A phenylalanine on a helix, flanked by leucines and charged side chains, is the most distinctive residue of this site on Csm2, a bacterial CRISPR type III-A-associated protein. The binder is an 81-residue minibinder that meets the site mainly through its first and fourth helices.

Target sequence: MDIQNQMGNIGSEVGRAIIAKREGNEERFEGALRRALDLFSATTEVLIEQKSPRAREVLRAKDQFLRLFFDGKFESDADNIDRYFYQFALAARSKK

Starting binder: MKKELKELFKLQAKLPKIYRENKGDVKELVKFADKAKKKYPKEFKKLEKFLEKAKKKGNAAVYWYVITRALDAAIINEASK

This is the structural model for those sequences.
Amino acid sequence: MDIQNQMGNIGSEVGRAIIAKREGNEERFEGALRRALDLFSATTEVLIEQKSPRAREVLRAKDQFLRLFFDGKFESDADNIDRYFYQFALAARSKK
Amino acid sequence: MKKELKELFKLQAKLPKIYRENKGDVKELVKFADKAKKKYPKEFKKLEKFLEKAKKKGNAAVYWYVITRALDAAIINEASK
Repeated sequence: MDIQNQMGNIGSEVGRAIIAKREGNEERFEGALRRALDLFSATTEVLIEQKSPRAREVLRAKDQFLRLFFDGKFESDADNIDRYFYQFALAARSKK
Repeated sequence: MKKELKELFKLQAKLPKIYRENKGDVKELVKFADKAKKKYPKEFKKLEKFLEKAKKKGNAAVYWYVITRALDAAIINEASK
């Protein structure tokens, strides 16, 4: 299981969720949110099986992502969170 | 993977469906949280104030989010054992 690939996929869904929220497109937002949460869960499970300290990092990032929509942090943090996860997507593409 | 971690991931996997099917109504989320906190009382107690605030407002989205935080904390705690 390729963790960098999973983080890249997470970054894509995080970006889609943020865009959909800005557009007021609730259906696209909920779809992207659901897919991101599935990916976070799968990634966390693998990291815990591997006893990787990165499991905490991934769950912290998940909390920051969710705070955008459910803890009033969208206007202040959305660009930073999108940029943070975008870096993971770039890393997954440039594995060589 | 430990049995308790598998159960935690199974509990967490149920949350998006419960939320989606009950977005305007906090009742099913409250039932879910009441069952989960019997198994993970410390994690839910840390967030009790946020759960009660969201329940009083009938804010199912925030209630769901706070349950998610509690379960993630429980996952980290179980993984550290």

All structures here, and all verdicts on whether an edit helps, harms or preserves binding, are computed rather than measured. Each candidate is made by editing the current lead, the best binder so far.

## Candidate 1

The predicted interaction between the target and the M1N+F9Q+Y65E variant suffers badly. In the starting binder, M1 lies against target E45 and E49, and F9 on helix 1 against target T44, E45 and I48. Binder Y65 on helix 4 covers target L66 and F70 and hydrogen-bonds to D63. The variant cannot be placed reliably. Lost nonpolar surface and a new negative charge near target D63 are plausible causes, but neither is isolated. The starting design remains the current lead.

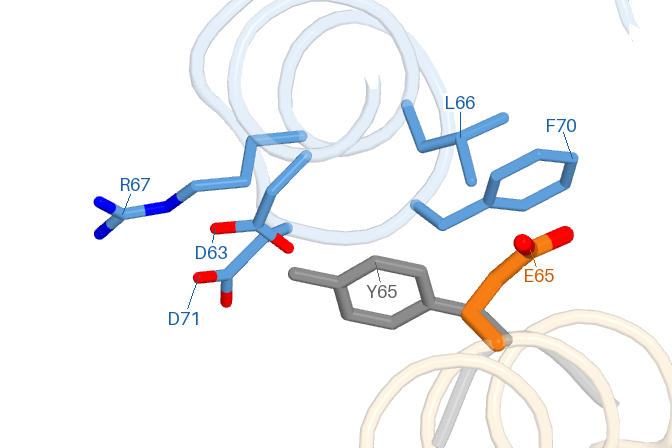
Y65E laid onto the earlier design's pose, with the old side chain gray, the new one orange and target D63, L66, R67, F70 and D71 blue. Here and below, any dashes link polar atoms that lie close in one sampled model; the description keeps to bonds found in a majority of the models.

## Candidate 2

For R20Y+A61V+T68D, the computed call is worse. Binder Y20 replaces an arginine that sat near the like-charged target R34, rests against R34 and E30, and hydrogen-bonds to the E30 backbone. Binder V61 still meets target F70, and binder D68 gains a salt bridge to target K62. However, binder K23 loses its bridge to target E30, and binder W64 loses target F70. These losses may outweigh the gains, and the edits are dropped.

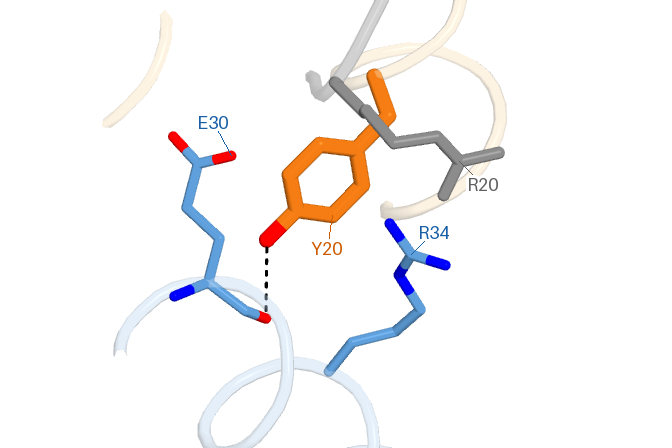
R20Y beside target E30 and R34.

## Candidate 3

Against the current lead, the Y65F variant roughly ties on predicted affinity. Removing the hydroxyl ends the hydrogen bond to target D63, but the ring keeps target L66 and F70 and adds R67. Binder R69 now forms a salt bridge with target D63, so the hydroxyl appears either dispensable or compensated for. The current lead keeps Y65.

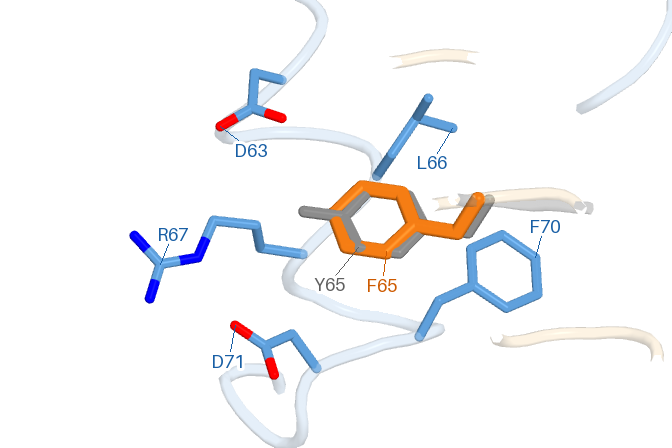
Y65F among target D63, L66, R67, F70 and D71.

## Candidate 4

A61G strengthens modelled binding to the target. The alanine on helix 4 sat against target F70, which glycine only grazes. Meanwhile, on helix 1, binder Q12 gains a hydrogen bond to target S41, and binder P16 settles against target R34 and L37. Removing a methyl group may let the whole binder seat more closely. This variant becomes the current lead.

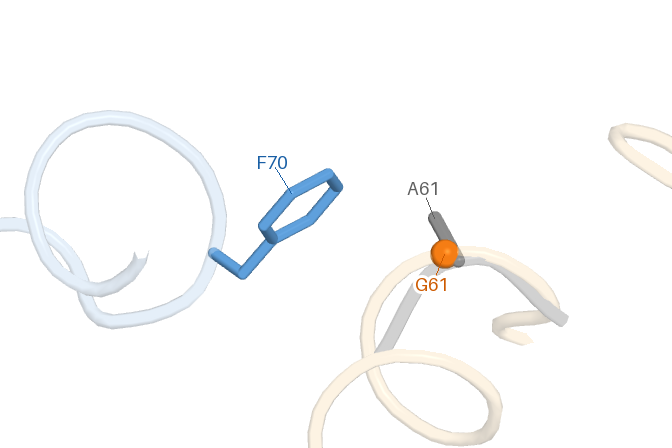
A61G next to target F70.

## Candidate 5

S80F in the binder is expected to leave affinity for the target about intact. The serine at the end of helix 4 had no lasting target contact, whereas phenylalanine reaches target S52, A55 and R56, and binder I76 also picks up target A55. The contacts do not explain why the added coverage brings no clear gain. The edit is set aside.

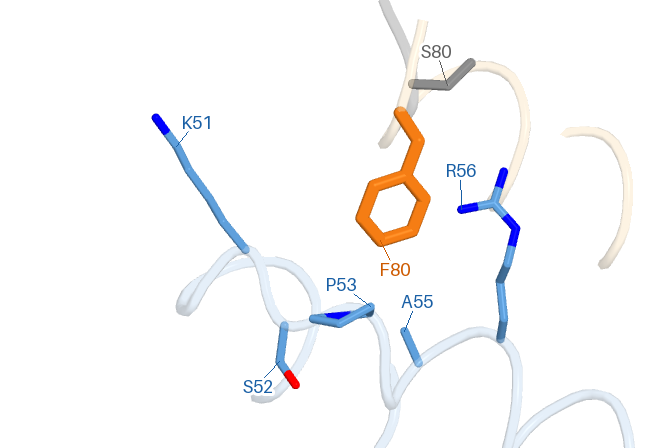
S80F with target K51, S52, P53, A55 and R56.

## Candidate 6

The predicted interaction between the target and the F9L+W64F+S80F variant benefits. Binder L9 keeps target E45 but gives up T44 and I48, and binder L5 now meets that isoleucine. Binder F64, smaller than tryptophan, holds target L37 and F70 while releasing L66. Binder F80 spreads over target S52, P53, A55 and R56.

Smaller side chains at 9 and 64 may ease the fit while the new ring extends it. S80F alone made no clear difference and the other edits are not isolated, so the credit belongs to the set. All three join A61G in the current lead.

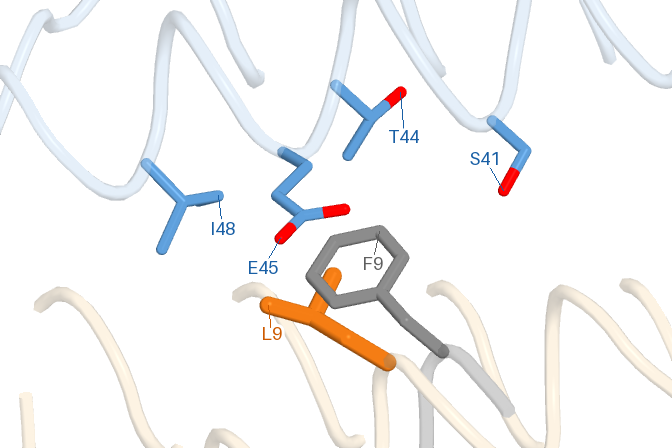
F9L facing target S41, T44, E45 and I48.

## Candidate 7

For E21K+L47Q+T68V, the computed call is worse. Binder positions 21 and 47 make no lasting target contact before or after, and V68 touches target L66 as threonine did. Elsewhere, binder Y65 loses its contact and hydrogen bond with target D63, and binder I75 leaves target I48. The edited residues' own contacts do not explain the result, though a polar glutamine in helix 3 could disturb the binder's fold. None of the edits is kept.

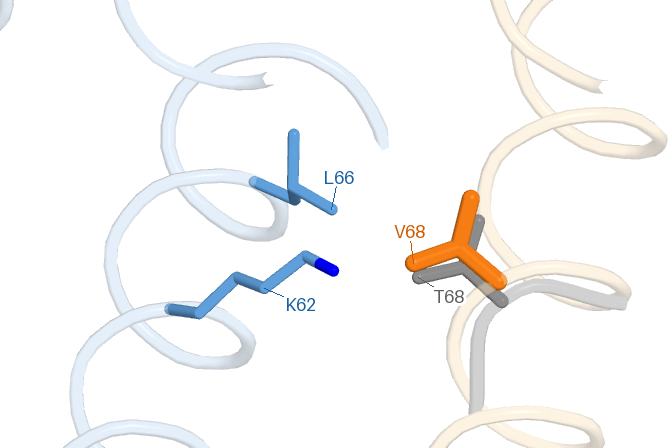
T68V near target K62 and L66.

## Candidate 8

Against the current lead, the F64P variant loses heavily on predicted affinity. The phenylalanine spanned target L37 and F70, while proline holds no stable contact. Binder Y19 also loses target F70, and binder Y65 loses target D63. Proline removes the ring and lacks the backbone NH that a helix uses for hydrogen bonding, so both an uncovered hydrophobic patch and a distorted helix 4 may contribute. The binder retains F64.

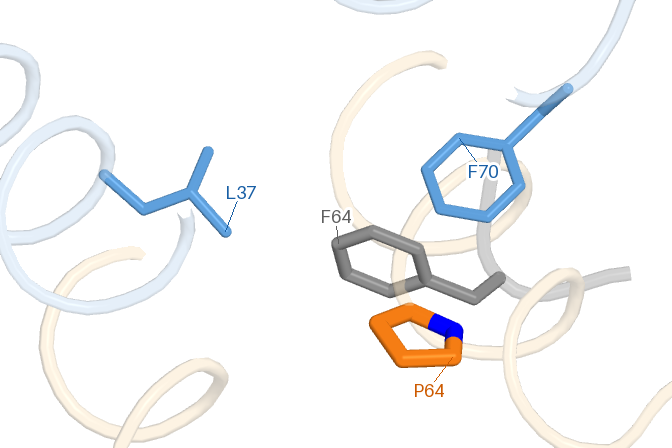
F64P opposite target L37 and F70.

## Candidate 9

Y65H+I75Y+F80Y greatly weakens modelled binding to the target. Binder H65 keeps the hydrogen bond to target D63 and still meets L66, R67 and F70, but no longer D71. Binder Y75 touches target T44 as well as I48, while binder L5 loses that isoleucine. Binder Y80 trades target P53 and A55 for I48 and a hydrogen bond to the S52 backbone. More polar rings may suit these patches poorly, or the tyrosines may crowd target I48. The current lead stands.

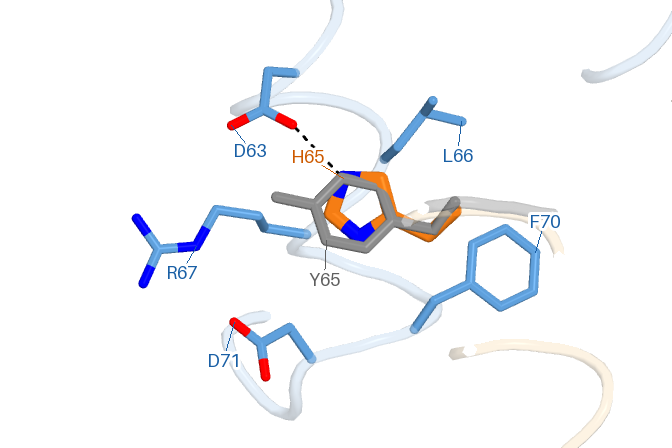
Y65H with target D63, L66, R67, F70 and D71.

## Candidate 10

R20I in the binder is expected to leave affinity for the target essentially as it is. Isoleucine on helix 1 keeps the contact with target R34 and removes the pairing of positive charges, while binder I75 and I76 lose target I48 and A55, respectively. Either the repulsion costs little or these losses offset its relief. The edit is not carried forward.

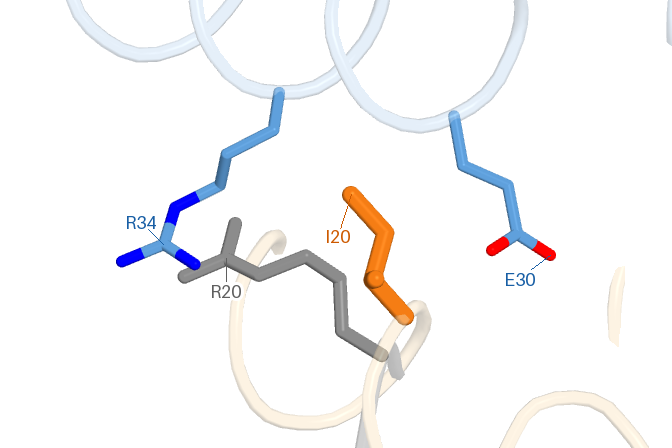
R20I alongside target E30 and R34.

## Candidate 11

The predicted interaction between the target and the Q12L+P16F+R20I variant is largely unaffected. Binder L12, like the glutamine, only brushes target S41 and K62. Binder F16 reaches beyond target L37 to L33 and R34, and binder I20 meets target E30 in place of R34. Binder F64, however, loses target L37. A more hydrophobic helix 1 seems to redistribute contact without improving the fit, and the current lead is unchanged.

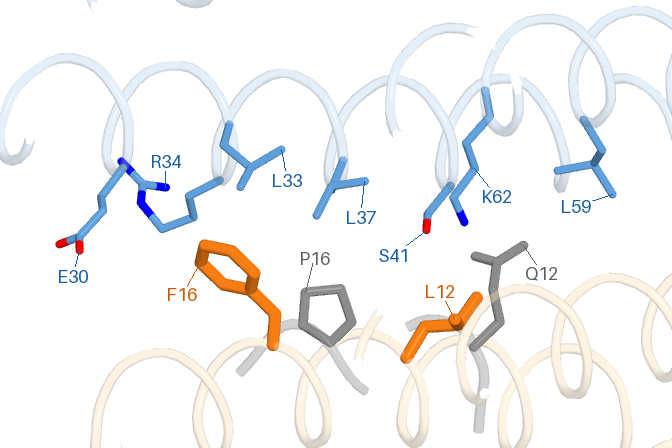
P16F and Q12L with target residues including L33, R34, L37, S41 and K62.

## Candidate 12

For L9F+P16F+F64W, the computed call is no real difference. Each larger side chain reaches further: binder F9 adds target S41, T44 and I48, binder F16 adds target L33 and R34, and binder W64 adds target L66. In exchange, binder L5, Y19 and R20 lose their packing against target I48, F70 and R34, respectively. The rings may simply take over surface that their neighbours already covered. The edits are not adopted.

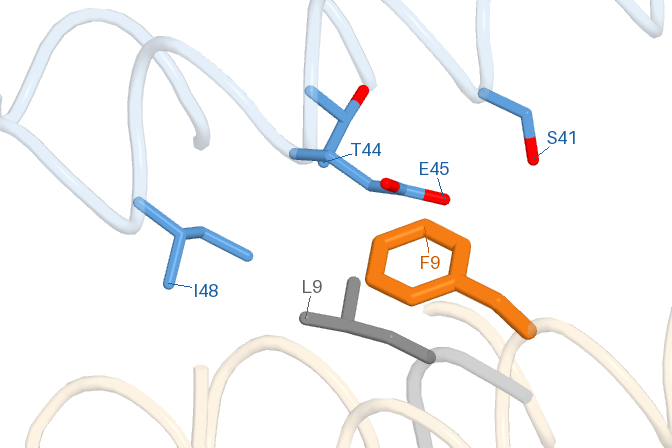
L9F facing target S41, T44, E45 and I48.

## Candidate 13

Against the current lead, the L9F+G61A+F80S variant loses by a wide margin on predicted affinity. These reversions leave W64F as the only change from the start. Binder F9 regains target T44 and I48, binder A61 again presses on target F70, and binder S80 lets go of the target patch from S52 to R56. Binder I75 and I76 also lose target I48 and A55, respectively. The result fits the earlier benefit of glycine at 61, though it does not apportion the loss. The reversions are discarded.

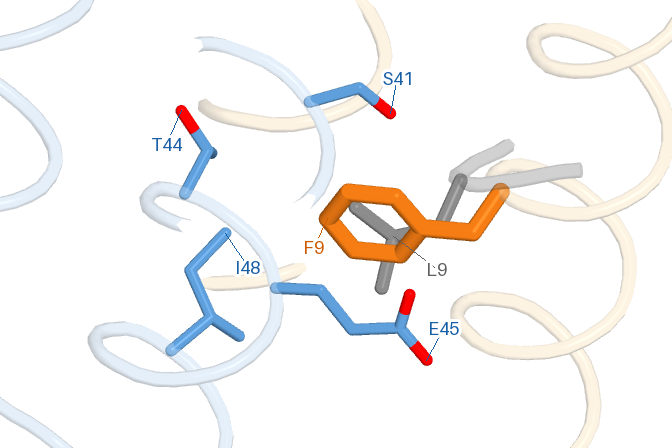
L9F shown with target S41, T44, E45 and I48.

## Candidate 14

A13T+R69I+I75W sharply weakens modelled binding to the target. Binder T13 loses alanine's faint contact with target S41. Binder I69 puts a nonpolar group against target D63, and binder W75 extends from target I48 to S41, T44 and L59. Target D63 also loses its hydrogen bond with binder Y65 and now lies near the like-charged binder D72, while binder F64 loses target L37. An acid left without a partner, or a tryptophan that shifts the helices, could be responsible. The current lead stays.

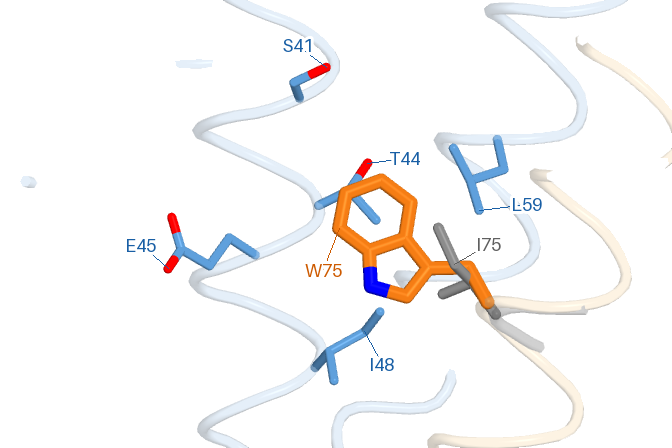
I75W among target S41, T44, E45, I48 and L59.

## Candidate 15

V62A in the binder is expected to leave affinity for the target about the same. Valine and alanine at this helix 4 position both merely skim target F70, so the branched side chain probably adds little to the interface. Binder R20 no longer holds its charge close to target R34, with no evident benefit. The binder keeps V62.

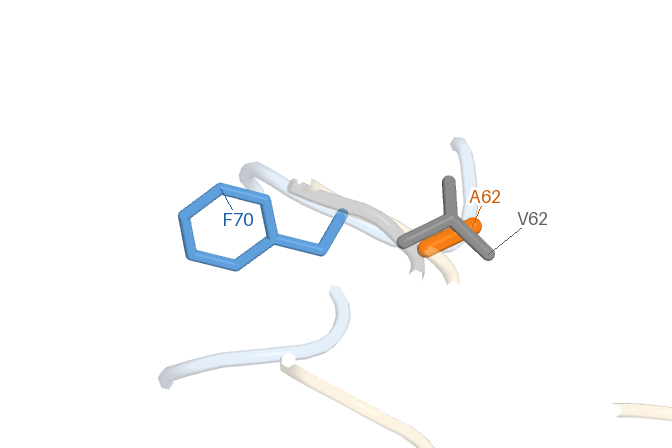
V62A near target F70.

## Candidate 16

The predicted interaction between the target and the A13E variant is essentially unaffected. Glutamate on helix 1 has only glancing contact with target S41, as alanine did, and its charge may stay exposed to water. Binder R69 gains a salt bridge to target D63 without changing the outcome. The edit is not taken up.

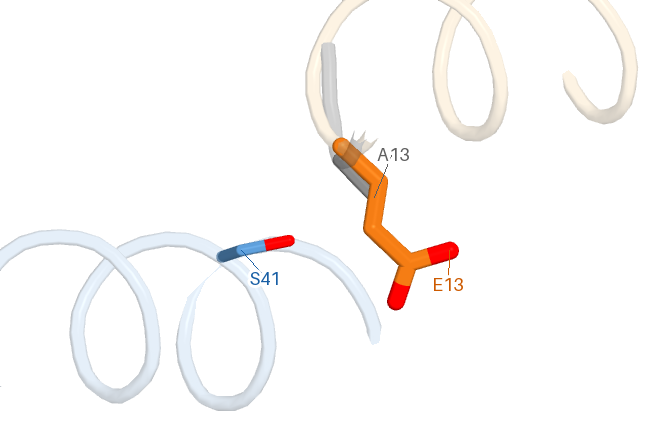
A13E beside target S41.

## The resulting design

The best design overall is candidate 6, which carries F9L+A61G+W64F+S80F. It is predicted to bind far better than the start, and its interface is modelled with confidence.

Final binder: MKKELKELLKLQAKLPKIYRENKGDVKELVKFADKAKKKYPKEFKKLEKFLEKAKKKGNAGVYFYVITRALDAAIINEAFK

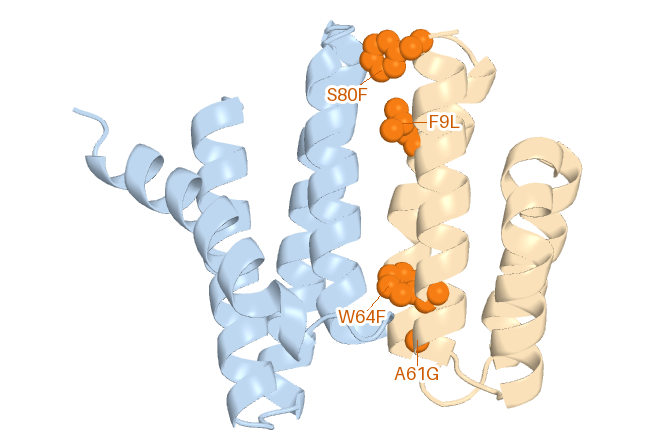
The whole final complex, with the target pale blue, the binder pale orange and side chains that differ from the start as orange spheres.

## What this target wants

The predictions favor aromatic cover around target L37, L66 and F70. Binder position 64 takes phenylalanine or tryptophan, and position 65 tyrosine or phenylalanine, with support from binder P16, Y19 and T68. Beside them, position 61 does best as glycine, the only edit that improves predicted binding when tried alone.

Further along, the favored design covers target I48 with aliphatic side chains at binder L5, I75 and A79, and meets target A55, R56 and L59 with binder I76. Binder position 9 accepts leucine or phenylalanine against target E45. Binder F80 caps the target patch from S52 to R56, although a gain appears only together with F9L+W64F. Salt bridges from binder K23 to target E30 and from binder D72 to target K62 complete the interface, but neither is tested directly.

The predictions argue most directly against proline at 64. They also disfavor the combinations that put glutamate or histidine at 65, or a bulky ring at 75, though none of those edits is isolated. Extra contact is a poor guide by itself: larger rings on helix 1 bring no clear gain, and a salt bridge from binder R69 to target D63 appears in ties and losses alike. The favored binder has an unbroken helix 4, with rings over the hydrophobic patches and a glycine that leaves room beside target F70.